# Side-chain swaps in an antibody Fv against ribosomal protein bS16

A lone tryptophan sits on a helix of bS16, a protein of the small ribosomal subunit. That helix and the neighbouring strands form a site where acidic, basic and hydrophobic side chains lie close together.

Target sequence: MAVKIRLKRMGSKRKPFYRIVVADSRSPRDGRFIEAVGYYNPLTNPVDLKLNEEDILNWLQKGAQPSDTVRNLLGSKGIMQKYHEARFAKK

Starting antibody Fv: VH: QVQLQQSGPRLVRPSQTLSLTCAISGDSVSTLFQTWNWIRQSPSRGLEWLGYTLYMGIWSNDYAVSVKSRITVNPDTSRNQFTLQLNSVTPEDTALYYCARMKRLLGREYWGQGTLVTVSS VL: QSALTQPASVSGSPGQSITISCTGTSSDIGSYNFVSWYQQHPDKAPKVLLYYVNKRPSGVSSRFSGSKSGNTASLTISGLQAEDQADYHCSSGENGYNLVFGGGTKLTVL

Co-folded model of the target and the binder:
């Protein structure tokens, strides 16, 4: 099963709020998802970004592909580096 | 260590509302990305998932189709608990009711002790 | 959403292997790996034996294994022991959160 990690918009047009979700790659952007692994509120100062690192690493190891935006958010919390280090150490 | 302690009445009359409470220790009901579930068990239908509440920056709920019109699951952050409200009960709602905290795709589940609820006149 | 189908009962002798089936639909077991198995002894809450089709939580014996093919998941118990006598339930869902259970299987150890 090919899966992606992407943003799902939950807030209003003037108050964006996003869930970070794992979904089947063929599902619509705002359609059904497998589970939520984070949320992102860009309007707060500082930005309110919560990530379930354990879940995300597990999904990345299963081949889930983050969108460019999600990859940047994961990178800002060091998760992409942890993922790459875990894969390298396995070799 | 997470523990779930259930409370509520054991006898409810038909057409009334069944209300049960699940008190949480060792965790917070607002802990992110964990579902807080109600499940019931009867000899005729076995285990039956009823619904959950889930915090992921906002509260989200989902309910089984069979009870969706009658059920509400609510968190109570001030008391660190969550509740089941099932409206318009009939004798078919007689069952052993469990609450459970779940992280299903990681196999982490904590179940309450169970509360046997009888619905009869 | 339909309940998952399990046999009502299964039996085996100590040391044997037995398999319990759990049949769903293409919208749950057929599409997703959200199958869990539970063991339930009398007067106890269910305990997770397997999740994500074939993963064992810490402390669960390797005698318990899981698989799926098409719309059917299977629990296999090898080296059957007297304490394995219990009810066994499967569950799945259409996402990582919702649940549907099977009707349960009573395992008798002869």
């Amino acid at each position: 099963m090919a899966v992606k990690i992407r943003l799902k918009r939950m807030g209003s047009k003037r108050k964006p709020f996003y869930r970070i979700v794992v979904a089947d790659s063929r599902s619509p952007r705002d359609g059904r998802f497998i589970e939520a692994v984070g949320y992102y509120n860009p309007l707060t100062n500082p930005v309110d970004l919560k990530l379930n690192e354990e879940d995300i690493l597990n999904w990345l190891q299963k081949g889930a592909q983050p969108s460019d935006t999600v990859r940047n958010l994961l990178g800002s919390k060091g998760i992409m580096q942890k993922y790459h280090e875990a894969r390298f150490a396995k070799k | 260590q997470v523990q779930l302690q259930q409370s509520g009445p054991r006898l409810v009359r038909p057409s009334q509302t069944l209300s049960l409470t699940c008190a949480i220790s060792g965790d917070s009901v607002s802990t992110l990305f964990q579902t807080w579930n109600w499940i019931r068990q009867s000899p005729s239908r076995g285990l039956e998932w009823l619904g959950y509440t889930l915090y992921m920056g906002i509260w989200s709920n989902d309910y089984a189709v069979s009870v969706k019109s009658r059920i509400t699951v609510n968190p109570d952050t001030s008391r660190n608990q969550f509740t089941l409200q099932l409206n318009s009960v009939t004798p078919e709602d007689t069952a052993l009711y469990y609450c459970a905290r779940m992280k299903r795709l990681l196999g982490r589940e904590y179940w309450g002790q169970g509360t046997l609820v009888t619905v009869s006149s | 959403q339909s309940a998952l189908t399990q046999p009502a009962s299964v039996s085996g002798s100590p040391g044997q292997s037995i398999t319990i089936s759990c049949t769903g639909t293409s919208s749950d077991i057929g599409s997703y790996n959200f199958v869990s198995w539970y063991q339930q002894h009398p007067d106890k809450a269910p305990k997770v034996l397997l999740y994500y089709v074939n993963k064992r939580p810490s402390g669960v014996s390797s005698r318990f294994s899981g698989s799926k093919s098409g719309n059917t998941a299977s629990l296999t118990i090898s080296g059957l022991q007297a304490e394995d006598q219990a009810d066994y339930h499967c569950s799945s869902g259409e996402n990582g959160y919702n649940l549907v259970f099977g009707g349960g299987t009573k395992l008798t150890v002869l």

All structures here are computed models, and every outcome is predicted from them rather than measured. Binder residues are marked HC (heavy chain) or LC (light chain) and numbered sequentially along each chain. Each design makes one swap in the template, meaning the best design so far.

## HC R108K

Swapping HC R108 for lysine has a strongly negative predicted effect. In the template, this CDR-H3 arginine forms a salt bridge with target E54 on the helix. The lysine design yields no reliable pose, so its contacts cannot be read. Positive charge alone seems insufficient, perhaps because lysine lacks arginine's reach and broad guanidinium group.

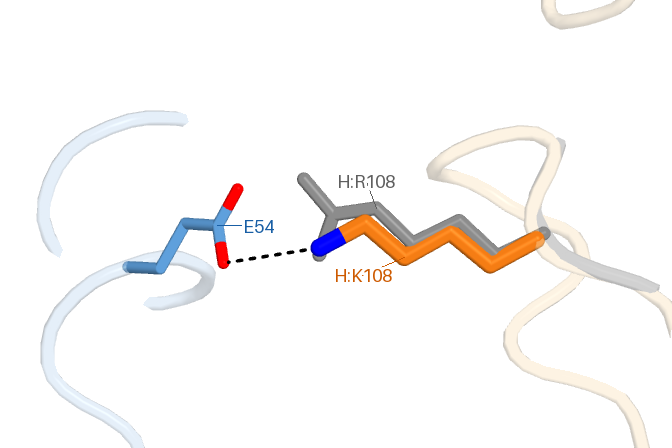
HC R108K beside target E54, with the old side chain in gray, the new one in orange and the target in blue. Here and below, any dashes link polar atoms that lie close in one sampled model; a bond that most other predictions lack is treated as absent in the text.

## HC M56W

With HC M56W, predicted affinity decreases. The methionine, in CDR-H2, rests against target R19 on a strand, while the tryptophan design cannot be placed with confidence. A rigid indole may be too bulky for a spot that accepts a flexible chain.

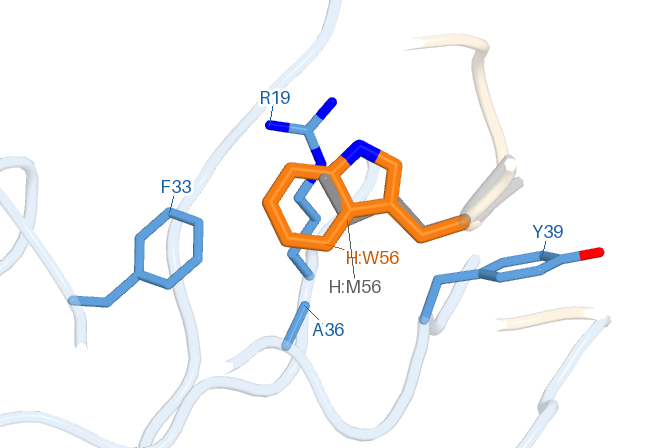
HC M56W with target R19, F33, A36 and Y39.

## HC K103R

The modelled interface deteriorates sharply with HC K103R. From CDR-H3, the lysine forms salt bridges with target E35 and D55, linking a strand to the helix. Arginine retains the charge but gives no trustworthy complex, which suggests that its wider tip fits poorly between these carboxylates.

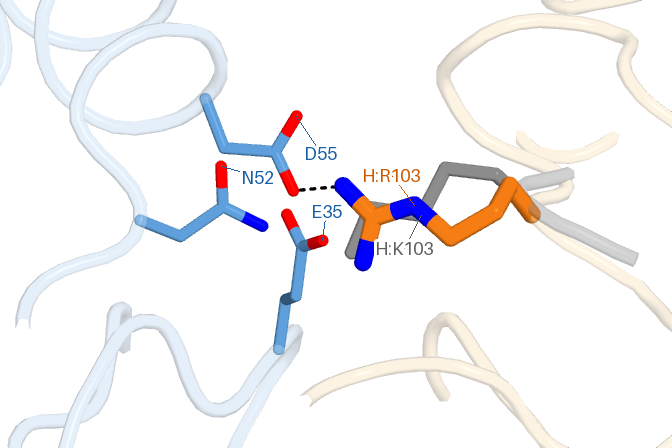
HC K103R with target E35, N52 and D55.

## LC N95G

LC N95G leaves predicted affinity about the same. The CDR-L3 asparagine lies against target I34, whereas glycine only grazes target F33.

The contacts shift more than the outcome suggests. HC K103 and HC R108 lose their salt bridges, while HC R104 gains a hydrogen bond to the target I34 backbone, HC L105 meets target D55, and LC Y97 meets target F33. These changes may offset one another. The template keeps its asparagine.

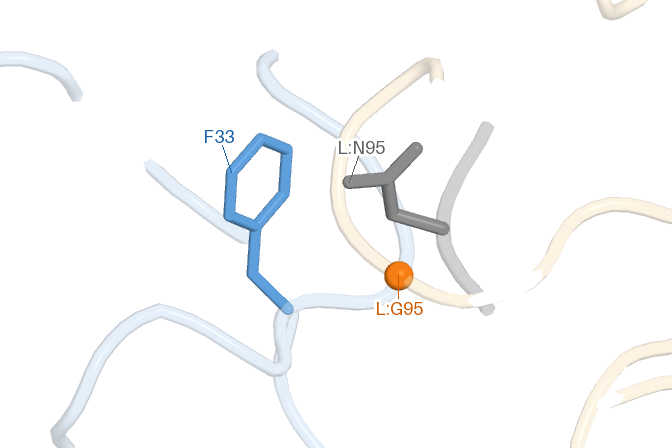
LC N95G near target F33, with the old binder laid onto the new pose.

## HC K103N

Predicted affinity decreases steeply when HC K103 becomes asparagine. No dependable pose emerges, but a short, neutral amide cannot reproduce the lysine's salt bridges to target E35 and D55. Taken with the arginine design, this suggests that the position needs both charge and a particular shape.

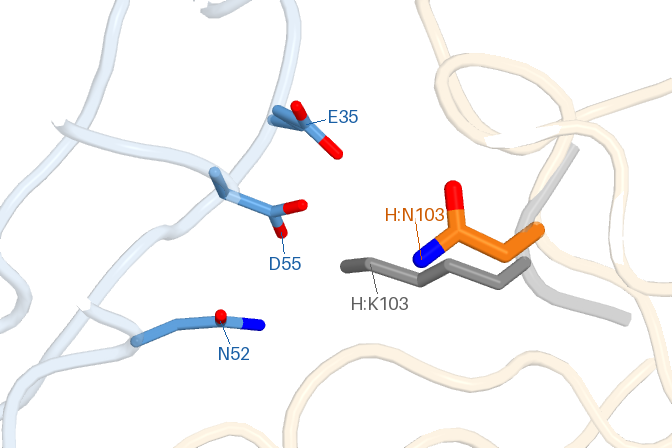
HC K103N laid onto the earlier design's pose, with target E35, N52 and D55.

## HC M56D

With HC M56D, predicted affinity increases. Methionine offers target R19 only packing. Aspartate keeps that contact, adds a salt bridge to the same arginine and also touches target A36. A compact side chain of complementary charge appears to suit this spot better than methionine or the bulkier tryptophan. HC D56 enters the template.

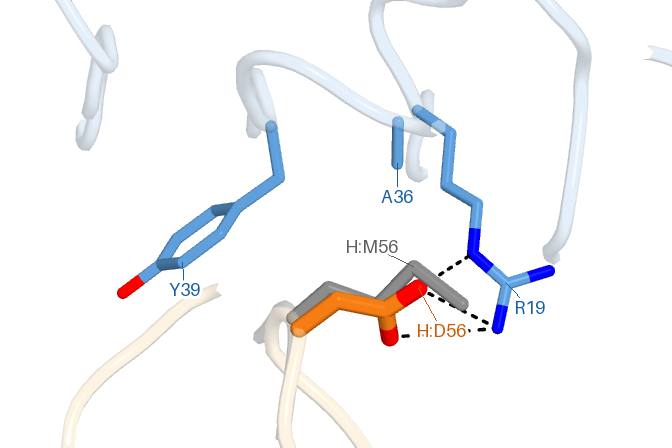
HC M56D with target R19, A36 and Y39.

## HC R108N

The predicted effect of HC R108N is strongly negative. Asparagine has neither the charge nor the length behind arginine's salt bridge with target E54, and the design's placement is uncertain. Since lysine also fares badly, the guanidinium group itself probably matters.

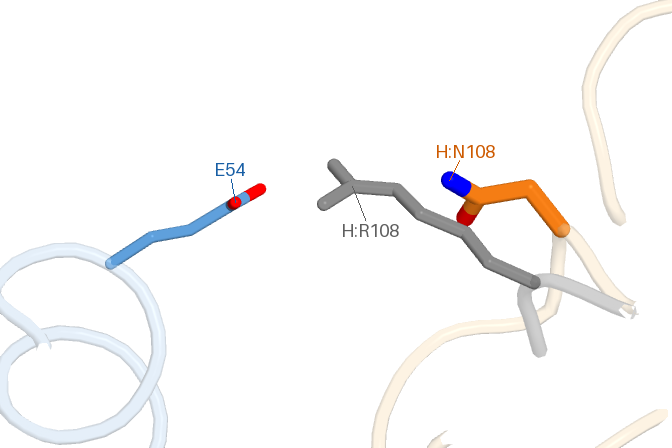
HC R108N laid onto the earlier design's pose, beside target E54.

## LC N95V

Swapping LC N95 for valine makes the modelled interface deteriorate severely. The asparagine packs against target I34, and there is no credible valine pose to compare with it. Valine branches close to the backbone and offers no polar side-chain atoms, either of which might disturb this loop.

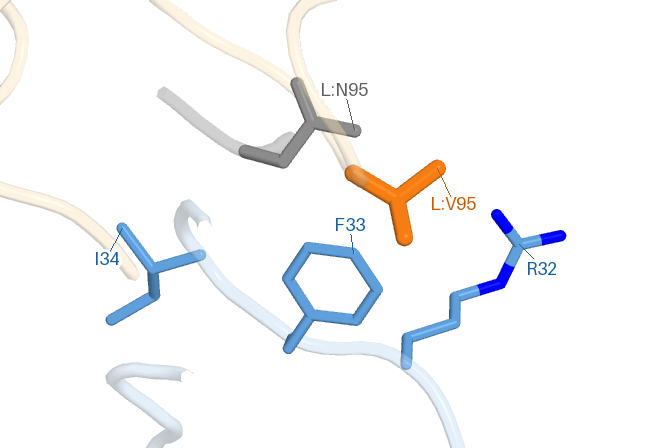
LC N95V laid onto the earlier design's pose, with target R32, F33 and I34.

## LC G96A

The modelled interface improves with LC G96A. This CDR-L3 position makes a backbone-to-backbone hydrogen bond with target I34. Alanine preserves it and adds packing against target E35, while LC F34 gains contact with target W59. The extra methyl group may fill a small gap or steady the loop, since alanine is less flexible than glycine. LC A96 is carried forward alongside HC D56.

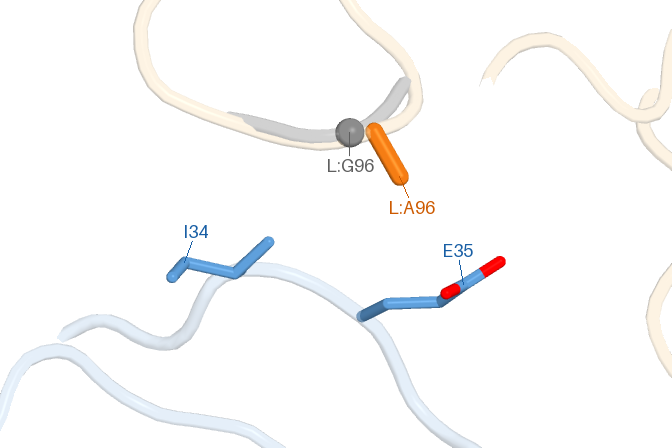
LC G96A with target I34 and E35.

## HC L105S

HC L105S has a positive predicted effect. The CDR-H3 leucine leans on target W59, whereas serine hydrogen-bonds to target E35 and, through its backbone, to target N58. Elsewhere, HC K103 gains packing against target D55, LC E94 recovers the salt bridge to target R32 seen in the starting design, and LC F34 loses a contact with target M1.

Despite the nearby tryptophan, these surroundings are largely polar, so hydrogen bonding plausibly serves better than a hydrophobic contact. HC S105 joins the template.

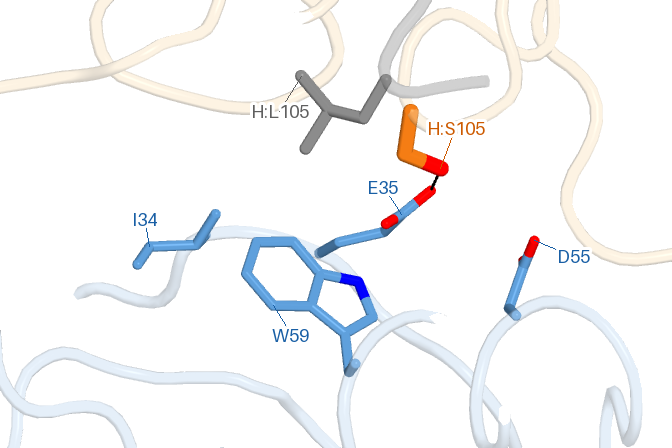
HC L105S with target I34, E35, D55 and W59.

## LC Y97Q

Predicted affinity decreases greatly with LC Y97Q. The CDR-L3 tyrosine lies against target E35 and hydrogen-bonds to the backbone of target A36, but glutamine merely brushes target R32. Its neighbours let go too: LC N95 loses target I34, and LC A96 loses its backbone hydrogen bond and its packing. New contacts from HC F33, HC I58 and HC S105, to target Y39, F17 and W59 respectively, apparently cannot compensate.

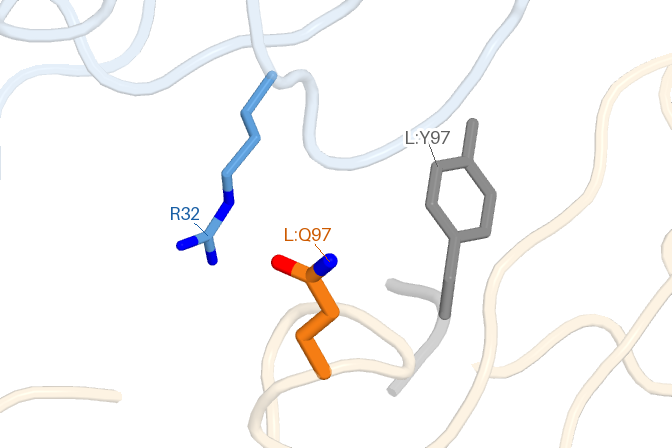
LC Y97Q near target R32, with the old binder laid onto the new pose.

## HC S105N

The predicted effect of HC S105N is roughly neutral. In place of serine's bonds to target E35 and N58, asparagine hydrogen-bonds to target D55, N58 and K62 and rests against target W59. HC L106 also picks up target D55. Either small polar residue seems to serve, and a busier set of contacts need not raise predicted affinity. Serine stays in the template.

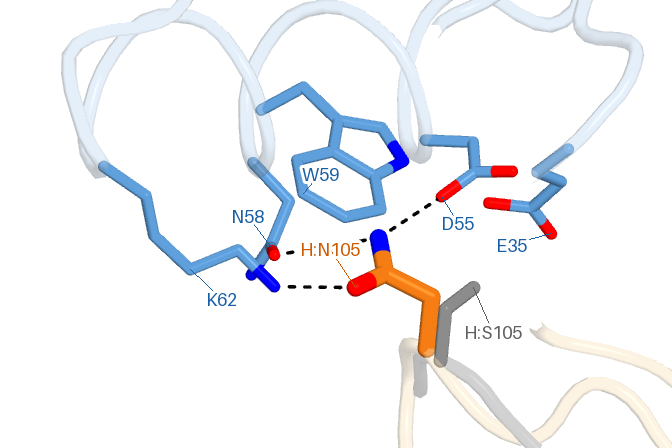
HC S105N with target E35, D55, N58, W59 and K62.

## LC N95L

LC N95L brings a large decrease in predicted affinity. Where asparagine sits against target I34, leucine only skims target R32, F33 and I34. Leucine lacks valine's branch next to the backbone, so that feature cannot explain both results. With glycine tolerated, a likelier reading is that this position dislikes hydrophobic bulk.

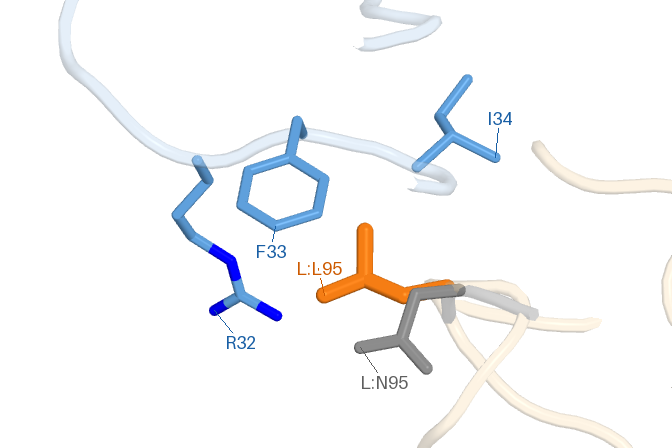
LC N95L with target R32, F33 and I34.

## LC F34L

Predicted affinity holds about steady when LC F34 becomes leucine. The CDR-L1 phenylalanine contacts target I34 and W59, while leucine makes only glancing contact with I34. Nearby LC Y32 now packs against target I34, which may cover the loss. The template retains phenylalanine.

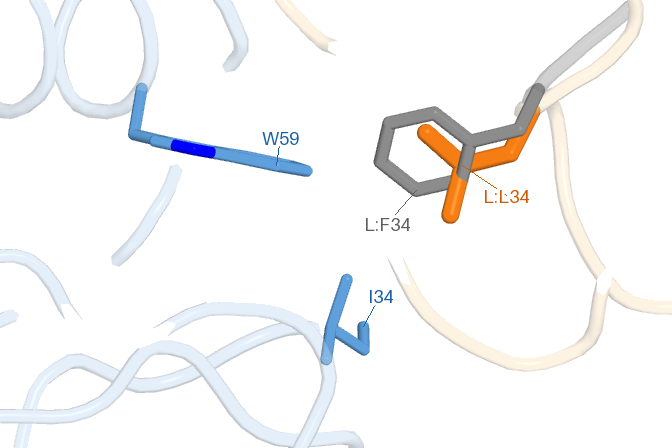
LC F34L with target I34 and W59.

## LC Y97T

With LC Y97T, the modelled interface deteriorates drastically. The design has no convincing pose. Threonine keeps a hydroxyl, but it is probably too short to lie across target E35 and reach the target A36 backbone as tyrosine does.

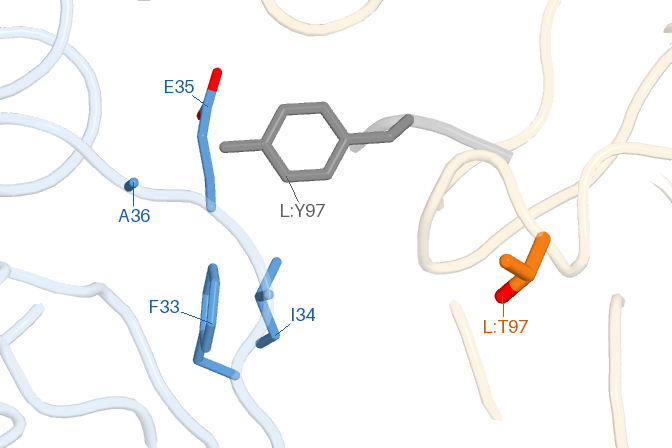
LC Y97T laid onto the earlier design's pose, with target F33, I34, E35 and A36.

## HC K103R on the current template

Made in a template that now carries HC D56, HC S105 and LC A96, HC K103R again has a strongly negative predicted effect. This time the contacts can be read: arginine keeps the salt bridge to target D55 but loses the packing there and the bridge to target E35. Added contacts of HC I58 with target F17 and HC L106 with target D55 do not rescue it. This supports the inference that lysine's compact charged tip is what engages the acids together.

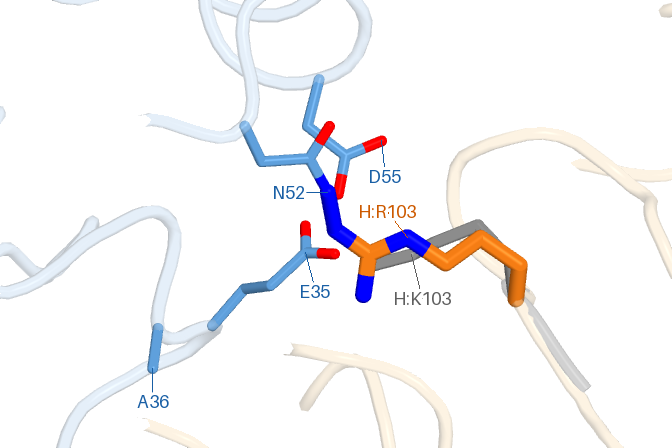
HC K103R with target E35, A36, N52 and D55.

## HC L106V

Predicted affinity decreases with HC L106V. The CDR-H3 leucine nestles against target E54 and N58 on the helix, whereas valine scarcely reaches target D55 and N58. Both side chains are hydrophobic, so the loss probably comes from valine's shorter reach.

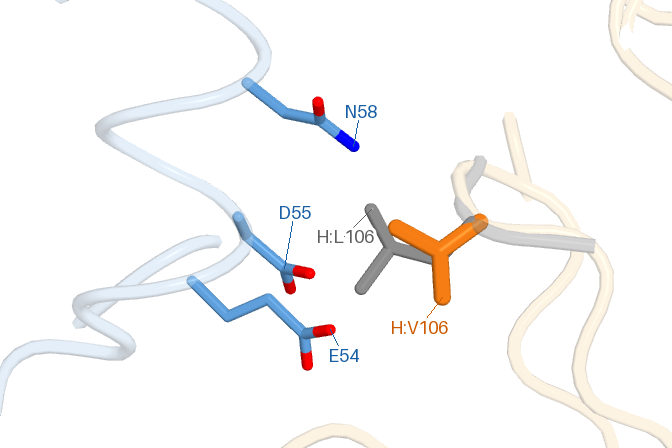
HC L106V with target E54, D55 and N58.

## LC Y97F

The modelled interface deteriorates sharply with LC Y97F. The ring still packs against target E35 and also touches target A36, but without the hydroxyl, the hydrogen bond to that backbone is gone. HC D56 also loses target A36, and HC S105 loses its backbone bond to target N58. Together with the glutamine and threonine designs, this suggests that ring and hydroxyl are needed in combination.

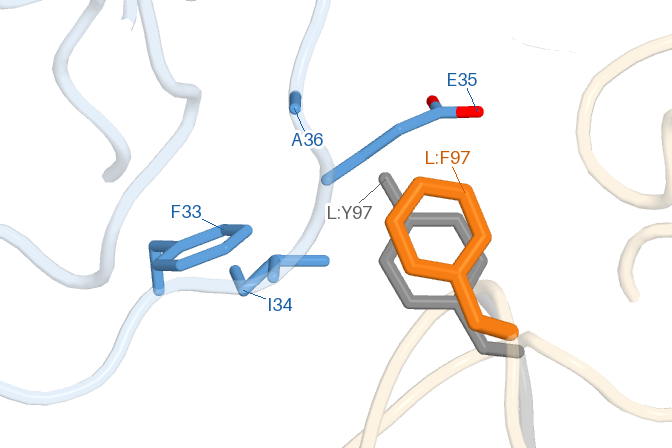
LC Y97F with target F33, I34, E35 and A36.

## HC M56D, HC L105S and LC G96A together

The best design overall carries HC M56D, HC L105S and LC G96A. In the predictions it ranks far above the starting Fv, and its interface is modelled with confidence.

Final sequence: VH: QVQLQQSGPRLVRPSQTLSLTCAISGDSVSTLFQTWNWIRQSPSRGLEWLGYTLYDGIWSNDYAVSVKSRITVNPDTSRNQFTLQLNSVTPEDTALYYCARMKRSLGREYWGQGTLVTVSS VL: QSALTQPASVSGSPGQSITISCTGTSSDIGSYNFVSWYQQHPDKAPKVLLYYVNKRPSGVSSRFSGSKSGNTASLTISGLQAEDQADYHCSSGENAYNLVFGGGTKLTVL

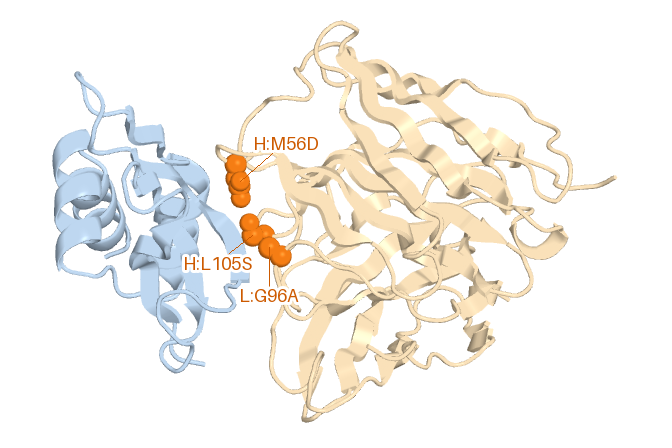
The whole final complex, with the target in pale blue, the binder in pale orange and the side chains changed by HC M56D, HC L105S and LC G96A as orange spheres.

## What bS16 wants from a binder

The predictions favor charges matched in shape as well as sign: lysine at HC 103 between target E35 and D55, arginine at HC 108 for target E54, and aspartate at HC 56 for target R19. Along the helix, they prefer a small polar residue, serine or asparagine, at HC 105 and leucine's reach at HC 106.

On the strand from target I34 to A36, they favor alanine at LC 96, with its backbone hydrogen bond intact, and tyrosine at LC 97. LC 95 accepts asparagine or glycine, and LC 34 accepts phenylalanine or leucine. HC L32, HC F33, LC Y32, LC Y52 and LC E94 complete the modelled interface, although no swap tests them.

The models argue against tryptophan at HC 56, branched hydrophobic residues at LC 95, shortening HC L106, and removing either the ring or the hydroxyl of LC Y97. They also disfavor neutralizing HC K103 or HC R108, or treating lysine and arginine as interchangeable at either position.